Reshaping an antibody against a Xylariales membrane protein

An arginine sits in a short loop between two helices of the target, an integral membrane protein from Xylariales. The binder is an antibody Fv directed at this site. Every structure and binding outcome described here comes from computational prediction, and none is measured.

Target sequence: MASAGLPATLHLVLVISTTCSLWFAWDQYEFLMIFRKPDLQPQSNKMLSSYFNTFFSRGAPRVVGLLLTSVISCGSILRYSPSTVLRDSAPWYLAGLLCTLGHQIYMPIILPSIRALQGDAKENNVSELTKWLRIHTWRSLTVDIAAWVCCIVATTKYFSHN

Starting binder: VH: QVQLVQSGAEVKKPGASVKVSCKGSGYTFTDVIMHWVRQAPGQRLEWIGEIIPDQGRTKYNQKFKGRVTLTVDISASTAYMELSSLRSEDTAVYYCAREDFDLFGLTYFDIWGQGTLVTVSS VL: DVVMTQSPLSLPVTPGEPASISCRSSQSLLTLFGRLLLNWYLQKPGQSPQLLIYGASNRASGVPDRFSGSGSGTDFTLKISRVEAEDVGVYYCMQSYKGPWTFGQGTKVEIK

Predicted starting complex, target first:
Amino acid sequence: MASAGLPATLHLVLVISTTCSLWFAWDQYEFLMIFRKPDLQPQSNKMLSSYFNTFFSRGAPRVVGLLLTSVISCGSILRYSPSTVLRDSAPWYLAGLLCTLGHQIYMPIILPSIRALQGDAKENNVSELTKWLRIHTWRSLTVDIAAWVCCIVATTKYFSHN
Amino acid sequence: QVQLVQSGAEVKKPGASVKVSCKGSGYTFTDVIMHWVRQAPGQRLEWIGEIIPDQGRTKYNQKFKGRVTLTVDISASTAYMELSSLRSEDTAVYYCAREDFDLFGLTYFDIWGQGTLVTVSS
Amino acid sequence: DVVMTQSPLSLPVTPGEPASISCRSSQSLLTLFGRLLLNWYLQKPGQSPQLLIYGASNRASGVPDRFSGSGSGTDFTLKISRVEAEDVGVYYCMQSYKGPWTFGQGTKVEIK
């Protein structure tokens, strides 16, 4: 093996980071949905602002870190790989990059529910969480899944040629 | 200016082999894929195969697999097509063409060689 | 293999008049980002083919704007708005969607 090099590592990093992003989105949904159970709503409305502030302060750096890793690795593959190496994987890497960047388009849409939860909407905290989860789910099932699928297809095509 | 210059016309007998050269200039030879296409008299153009110069990797049209060999000499910026077990049906003009493409998946031949007539006759 | 079918195979034209050439593929040439992997080449008498249109509708460098391409999925058209004497030759469509790359039969355009 002459050089396993940075290019091979970047392809693995991209697959791992997009997979971790999607898994973390699923974990967020699963554990936050618990607060919406009807028999828990009085307690949820009381505690959710404090919980969400901690959740956001710990989770947001993870989301940003994974997104930056995906953007940098995918962008580096596109910028530094010869086109004879990429061939038909190139449009899939490009689509994956665009979908990953598309994650940020949802930020203005989801920000009002984040602010409401951080500022304590009292008896409306579960309602605000419901809005957050709806936008979170739509983003995850659109751009996040698309980014992951595109990166898997691109990497599969890349390694079938190389 | 980018150009592809091919070797001269050849006359061969059935069963022989022919090797056509294609020298590229005006561009970095290892950056693009070289293709070979032929045109028999009165017939449509027919794709023979491709070679990636820096990897030496080839793909062939199944019609020619087993009879065609594509090679390169990177130091001479020259691609070669060798066709063996020639038949009269192989009489054609043979072209090299380089591939151009973009990140959105478009691919096409942007520059062609002048062509090399190969005549197979008894 | 993807079969490419051109019509007409012979097209006598009067200079200054429009011309239209059709190409049909046996399967869709549509790819990611809405690209159509259909290309048009002109082979002038005694010359090698030269690129006219790539991606169904994009003119190659140096190609006059009287040439235009269009199409969808499996049906493609090359149009010449005003044919000139220098436009004579054989026009080929080619698909670059799936190997082996295949060409149409050619359309011979000549002045009548």

The prefixes H: and L: mark the antibody's heavy and light chains, each numbered sequentially, and residues without a prefix belong to the target. At the start, H:E50 and H:E99 form salt bridges with that arginine, R87, while H:F104, L:L32 and L:F33 lie against a hydrophobic stretch from P91 to L98. Each design is made from, and compared with, the best so far, called the parent sequence.

Under H:E99I + H:F104R, predicted binding is far worse. The swaps remove a salt bridge to R87 and put a charge where a ring lay against L94. Either could be costly, but the variant has no reliable placement from which to judge.

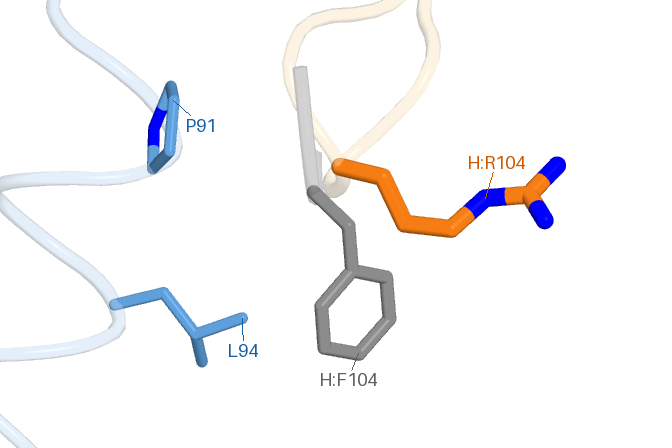
H:F104R beside P91 and L94, with the old side chain in gray, the new one in orange and target residues in blue. Throughout, dashed lines are the polar contacts of just the one model drawn; the description keeps to bonds found in a majority of the models.

In the H:F104L variant, modelled recognition of the target is much poorer. The phenylalanine rests on L94, whereas the leucine variant finds no dependable fit. Hydrophobicity alone seems insufficient here, and the ring's size or shape probably matters.

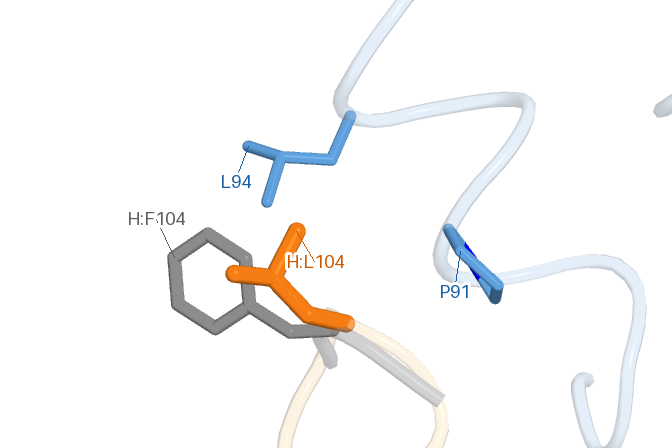
H:F104L beside P91 and L94.

If you make L:L32F, predicted binding goes down. The leucine, in the first light-chain loop, fits against P91 and W92. A bulkier ring may be awkward in this parent sequence, although the new contacts are too uncertain to show it.

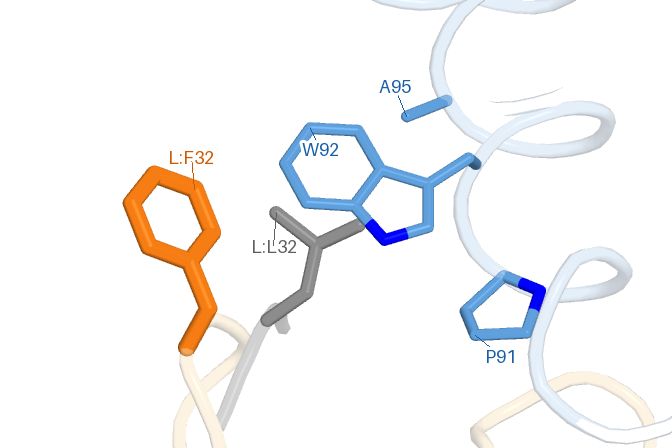
L:L32F with P91, W92 and A95.

After H:T30S + L:L32P, the binder shows a large loss in expected affinity. H:T30 only grazes T84, while proline removes the leucine against P91 and W92 and restricts the loop's backbone. Proline is a plausible cause, but the swaps are not separated and the complex is uncertain.

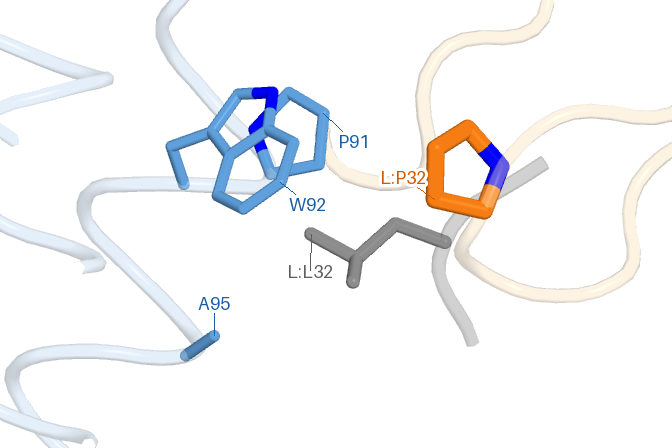
L:L32P with P91, W92 and A95.

Swapped into the parent sequence, L:L32V severely impairs computed binding. No trustworthy arrangement emerges. Valine is shorter than leucine and branches nearer the backbone, so it may fail to reach P91 and W92.

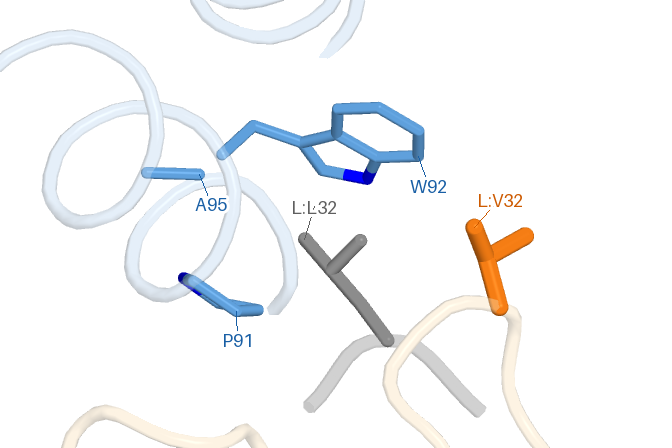
L:L32V with P91, W92 and A95.

The design H:I52L + H:L103A is a large predicted regression. Both original residues make only glancing contact, H:I52 with T84 and R87, and H:L103 with L78, A90, P91 and L94. Such light contacts do not explain the loss, and the variant cannot be placed reliably.

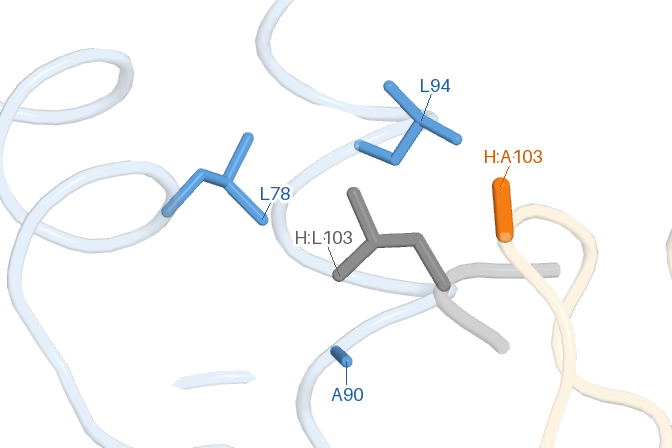
H:L103A laid onto the parent structure, near L78, A90 and L94.

Under H:E50W + L:F33I, modelled binding is far worse. R87 loses an acidic partner, and the ring spanning P91, L94, A95 and L98 gives way to a smaller side chain. Both losses may matter, though the new geometry is unresolved. The starting binder remains the parent sequence.

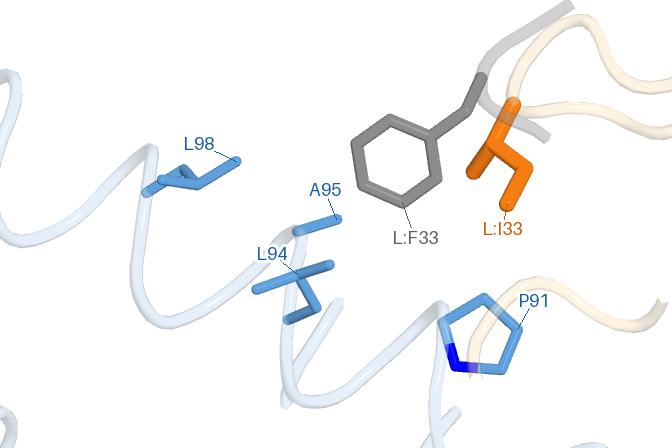
L:F33I laid onto the parent structure, near P91, L94, A95 and L98.

In the H:I33Y + H:L103Y variant, predicted recognition is better. H:Y33 keeps the isoleucine's packing against T84 and R87 and adds a hydrogen bond to the T84 backbone. In the third heavy-chain loop, H:Y103 settles against L78, S83, L86 and A90, where leucine only skimmed the surface. Either tyrosine may help through its greater reach, and both are carried forward.

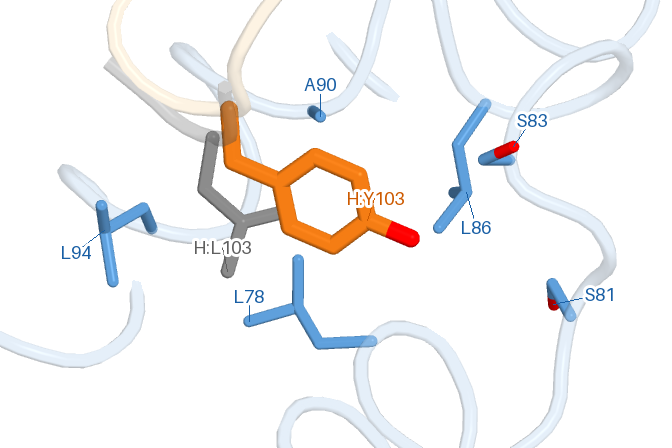
H:L103Y among L78, S81, S83, L86, A90 and L94.

If you make H:D54Y in this new parent sequence, computed binding drops steeply. The aspartate merely brushes T84, and the tyrosine variant has no credible placement, so contacts offer no explanation. The second heavy-chain loop, as it stands, may miss the charge or accommodate the ring poorly.

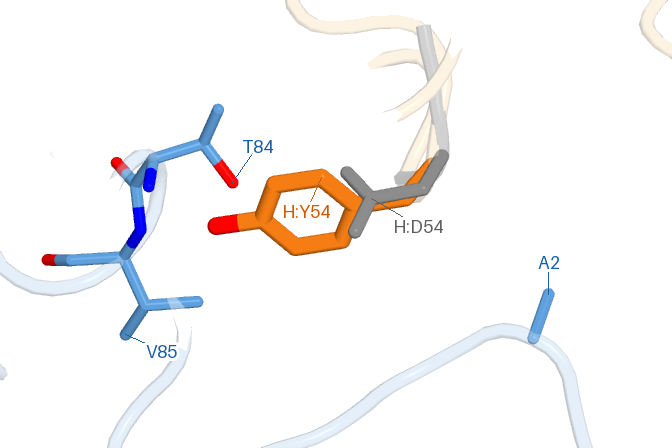
H:D54Y laid onto the parent structure, near A2, T84 and V85.

After H:E50G + H:Y103F, expected affinity falls far below that of the parent sequence. Glycine removes a salt bridge to R87, and phenylalanine takes the hydroxyl from the ring beside L78, S83, L86 and A90. The resulting complex is uncertain. Both designs lacking H:E50 fare badly, which suggests that the bridge matters, though each carries another swap.

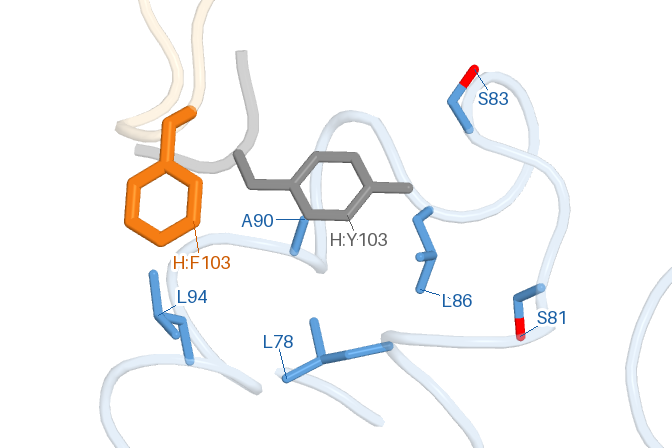
H:Y103F laid onto the parent structure, near L78, S83, L86 and A90.

Swapped into the parent sequence, H:I52D + H:R57K boosts predicted binding. Where isoleucine simply leaned on T84, H:D52 packs against and hydrogen bonds to both T84 and H161, so a polar group appears to suit these polar neighbours. H:K57 lies along H161 and N162, whereas the arginine scarcely reached H161. Nearby, H:Q55 gains contact with V85. Both swaps are kept, their separate contributions unknown.

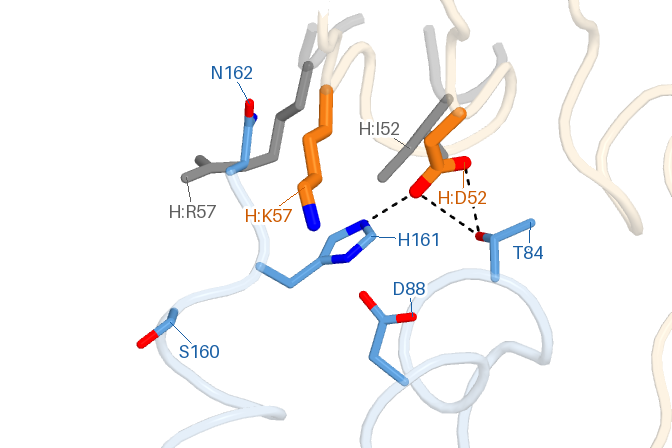
H:I52D + H:R57K with T84, D88, S160, H161 and N162.

The design H:V32H + H:D54Y + H:K59Q + H:T107K is a predicted improvement. H:H32, like the valine, hardly meets T84, but H:Y54 trades the aspartate's faint contacts for packing against P82 and V85. H:Q59 removes a positive charge near R87 and just reaches N162. H:K107, replacing a threonine with no steady contact, forms a salt bridge with D88, although it brings its own positive charge close to R87.

The light chain shifts too: L:F33 gains W92 and loses L94 and L98, while L:L32 loses P91. All four swaps enter the parent sequence. H:D54Y was very harmful alone, so its effect seems to depend on its companions or on the previously adopted H:D52 and H:K57.

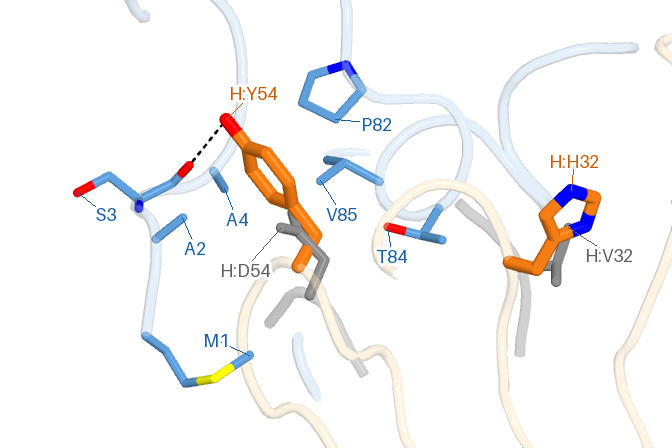
H:D54Y + H:V32H with M1 to A4, P82, T84 and V85.

Under H:Y103V, computed binding is about the same. The tyrosine now packs against L78 and hydrogen bonds to its backbone, whereas valine lies against A90 and L94. H:Y33 gains hydrogen bonds to H161 and the T84 backbone, H:Q55 gains one to N162, and L:F33 loses W92. These changes apparently cancel, and the parent sequence keeps H:Y103.

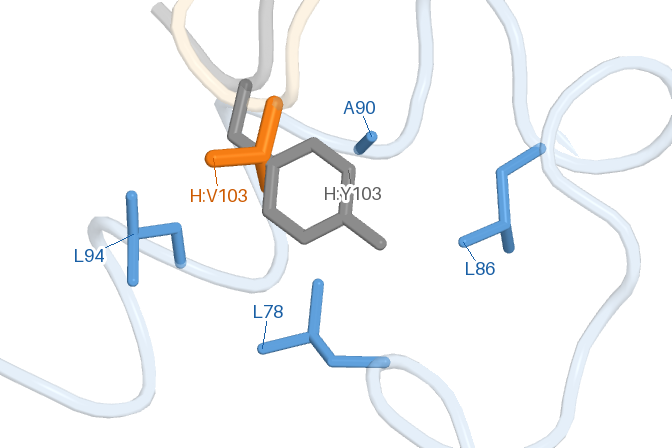
H:Y103V with L78, L86, A90 and L94.

In the L:L32F variant of the current parent sequence, predicted recognition is better. Leucine and phenylalanine both rest on W92, but the ring may offer the tryptophan a broader face. The same swap hurt earlier, when the leucine also contacted P91, so the altered interface may now leave room for it. L:F32 is carried forward.

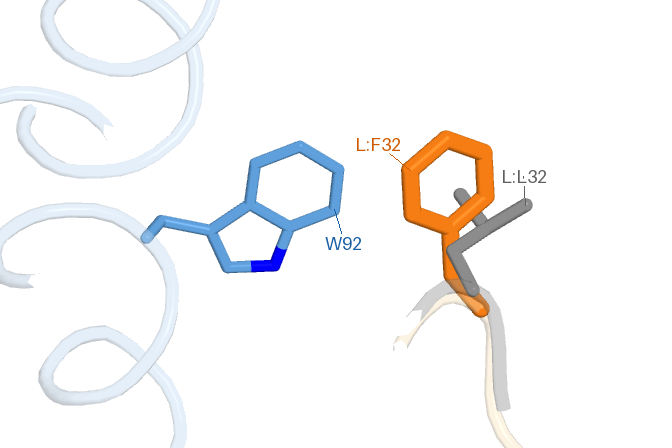
L:L32F beside W92.

If you make H:Y33I + H:F101Y, modelled binding goes down. H:I33 preserves packing against T84 and R87. H:Y101 stays against S83 and hydrogen bonds to its side chain and backbone, but gives up the phenylalanine's contacts with L86 and A90. The new bonds may not repay that lost packing, or the smaller H:I33 may be responsible. Neither swap is kept.

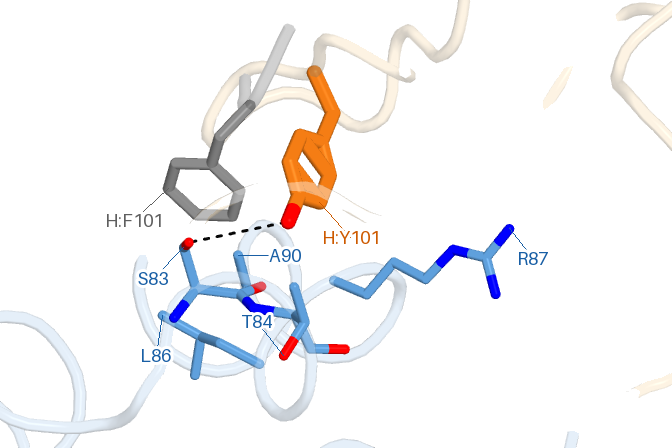
H:F101Y with S83, T84, L86, R87 and A90.

The best design overall carries H:V32H + H:I33Y + H:I52D + H:D54Y + H:R57K + H:K59Q + H:L103Y + H:T107K + L:L32F. It is predicted to bind far better than the starting antibody, with a confidently modelled interface.

Final binder: VH: QVQLVQSGAEVKKPGASVKVSCKGSGYTFTDHYMHWVRQAPGQRLEWIGEIDPYQGKTQYNQKFKGRVTLTVDISASTAYMELSSLRSEDTAVYYCAREDFDYFGLKYFDIWGQGTLVTVSS VL: DVVMTQSPLSLPVTPGEPASISCRSSQSLLTFFGRLLLNWYLQKPGQSPQLLIYGASNRASGVPDRFSGSGSGTDFTLKISRVEAEDVGVYYCMQSYKGPWTFGQGTKVEIK

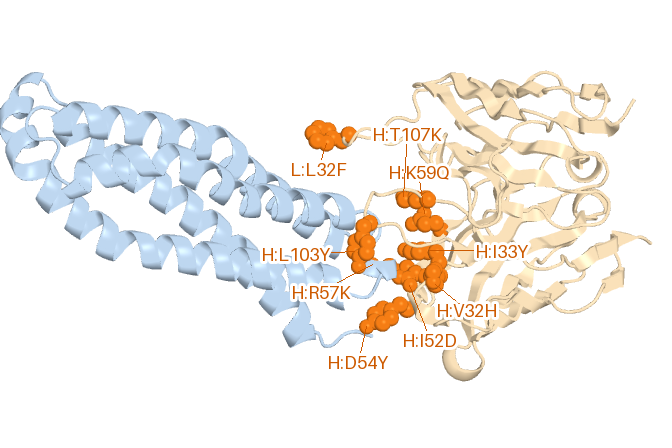
The whole final complex, with the target in pale blue, the binder in pale orange and side chains that differ from the start as orange spheres.

Against this target, the predictions favor a charged centre flanked by aromatic rings. At the centre, acidic H:E50 and H:E99 pair with R87, basic H:K107 pairs with D88, and the small, polar H:D52 hydrogen bonds to T84. Around them, H:Y33 covers T84 and R87, H:Y54 meets M1, A2, P82 and V85, and H:F101 spans S83, L86 and A90. Support for these choices comes from combined swaps. H:Y103 reaches L78, although valine serves about as well.

Along the hydrophobic helix, the predictions favor phenylalanines: H:F104 against L94, L:F33 against P91, W92 and A95, and, once the heavy chain is remodelled, L:F32 against W92. They argue against removing the acids around R87, replacing H:F104 with leucine, or shortening L:L32 to valine. They also caution against judging a swap in only one background, since a ring disfavored in one parent sequence can suit another.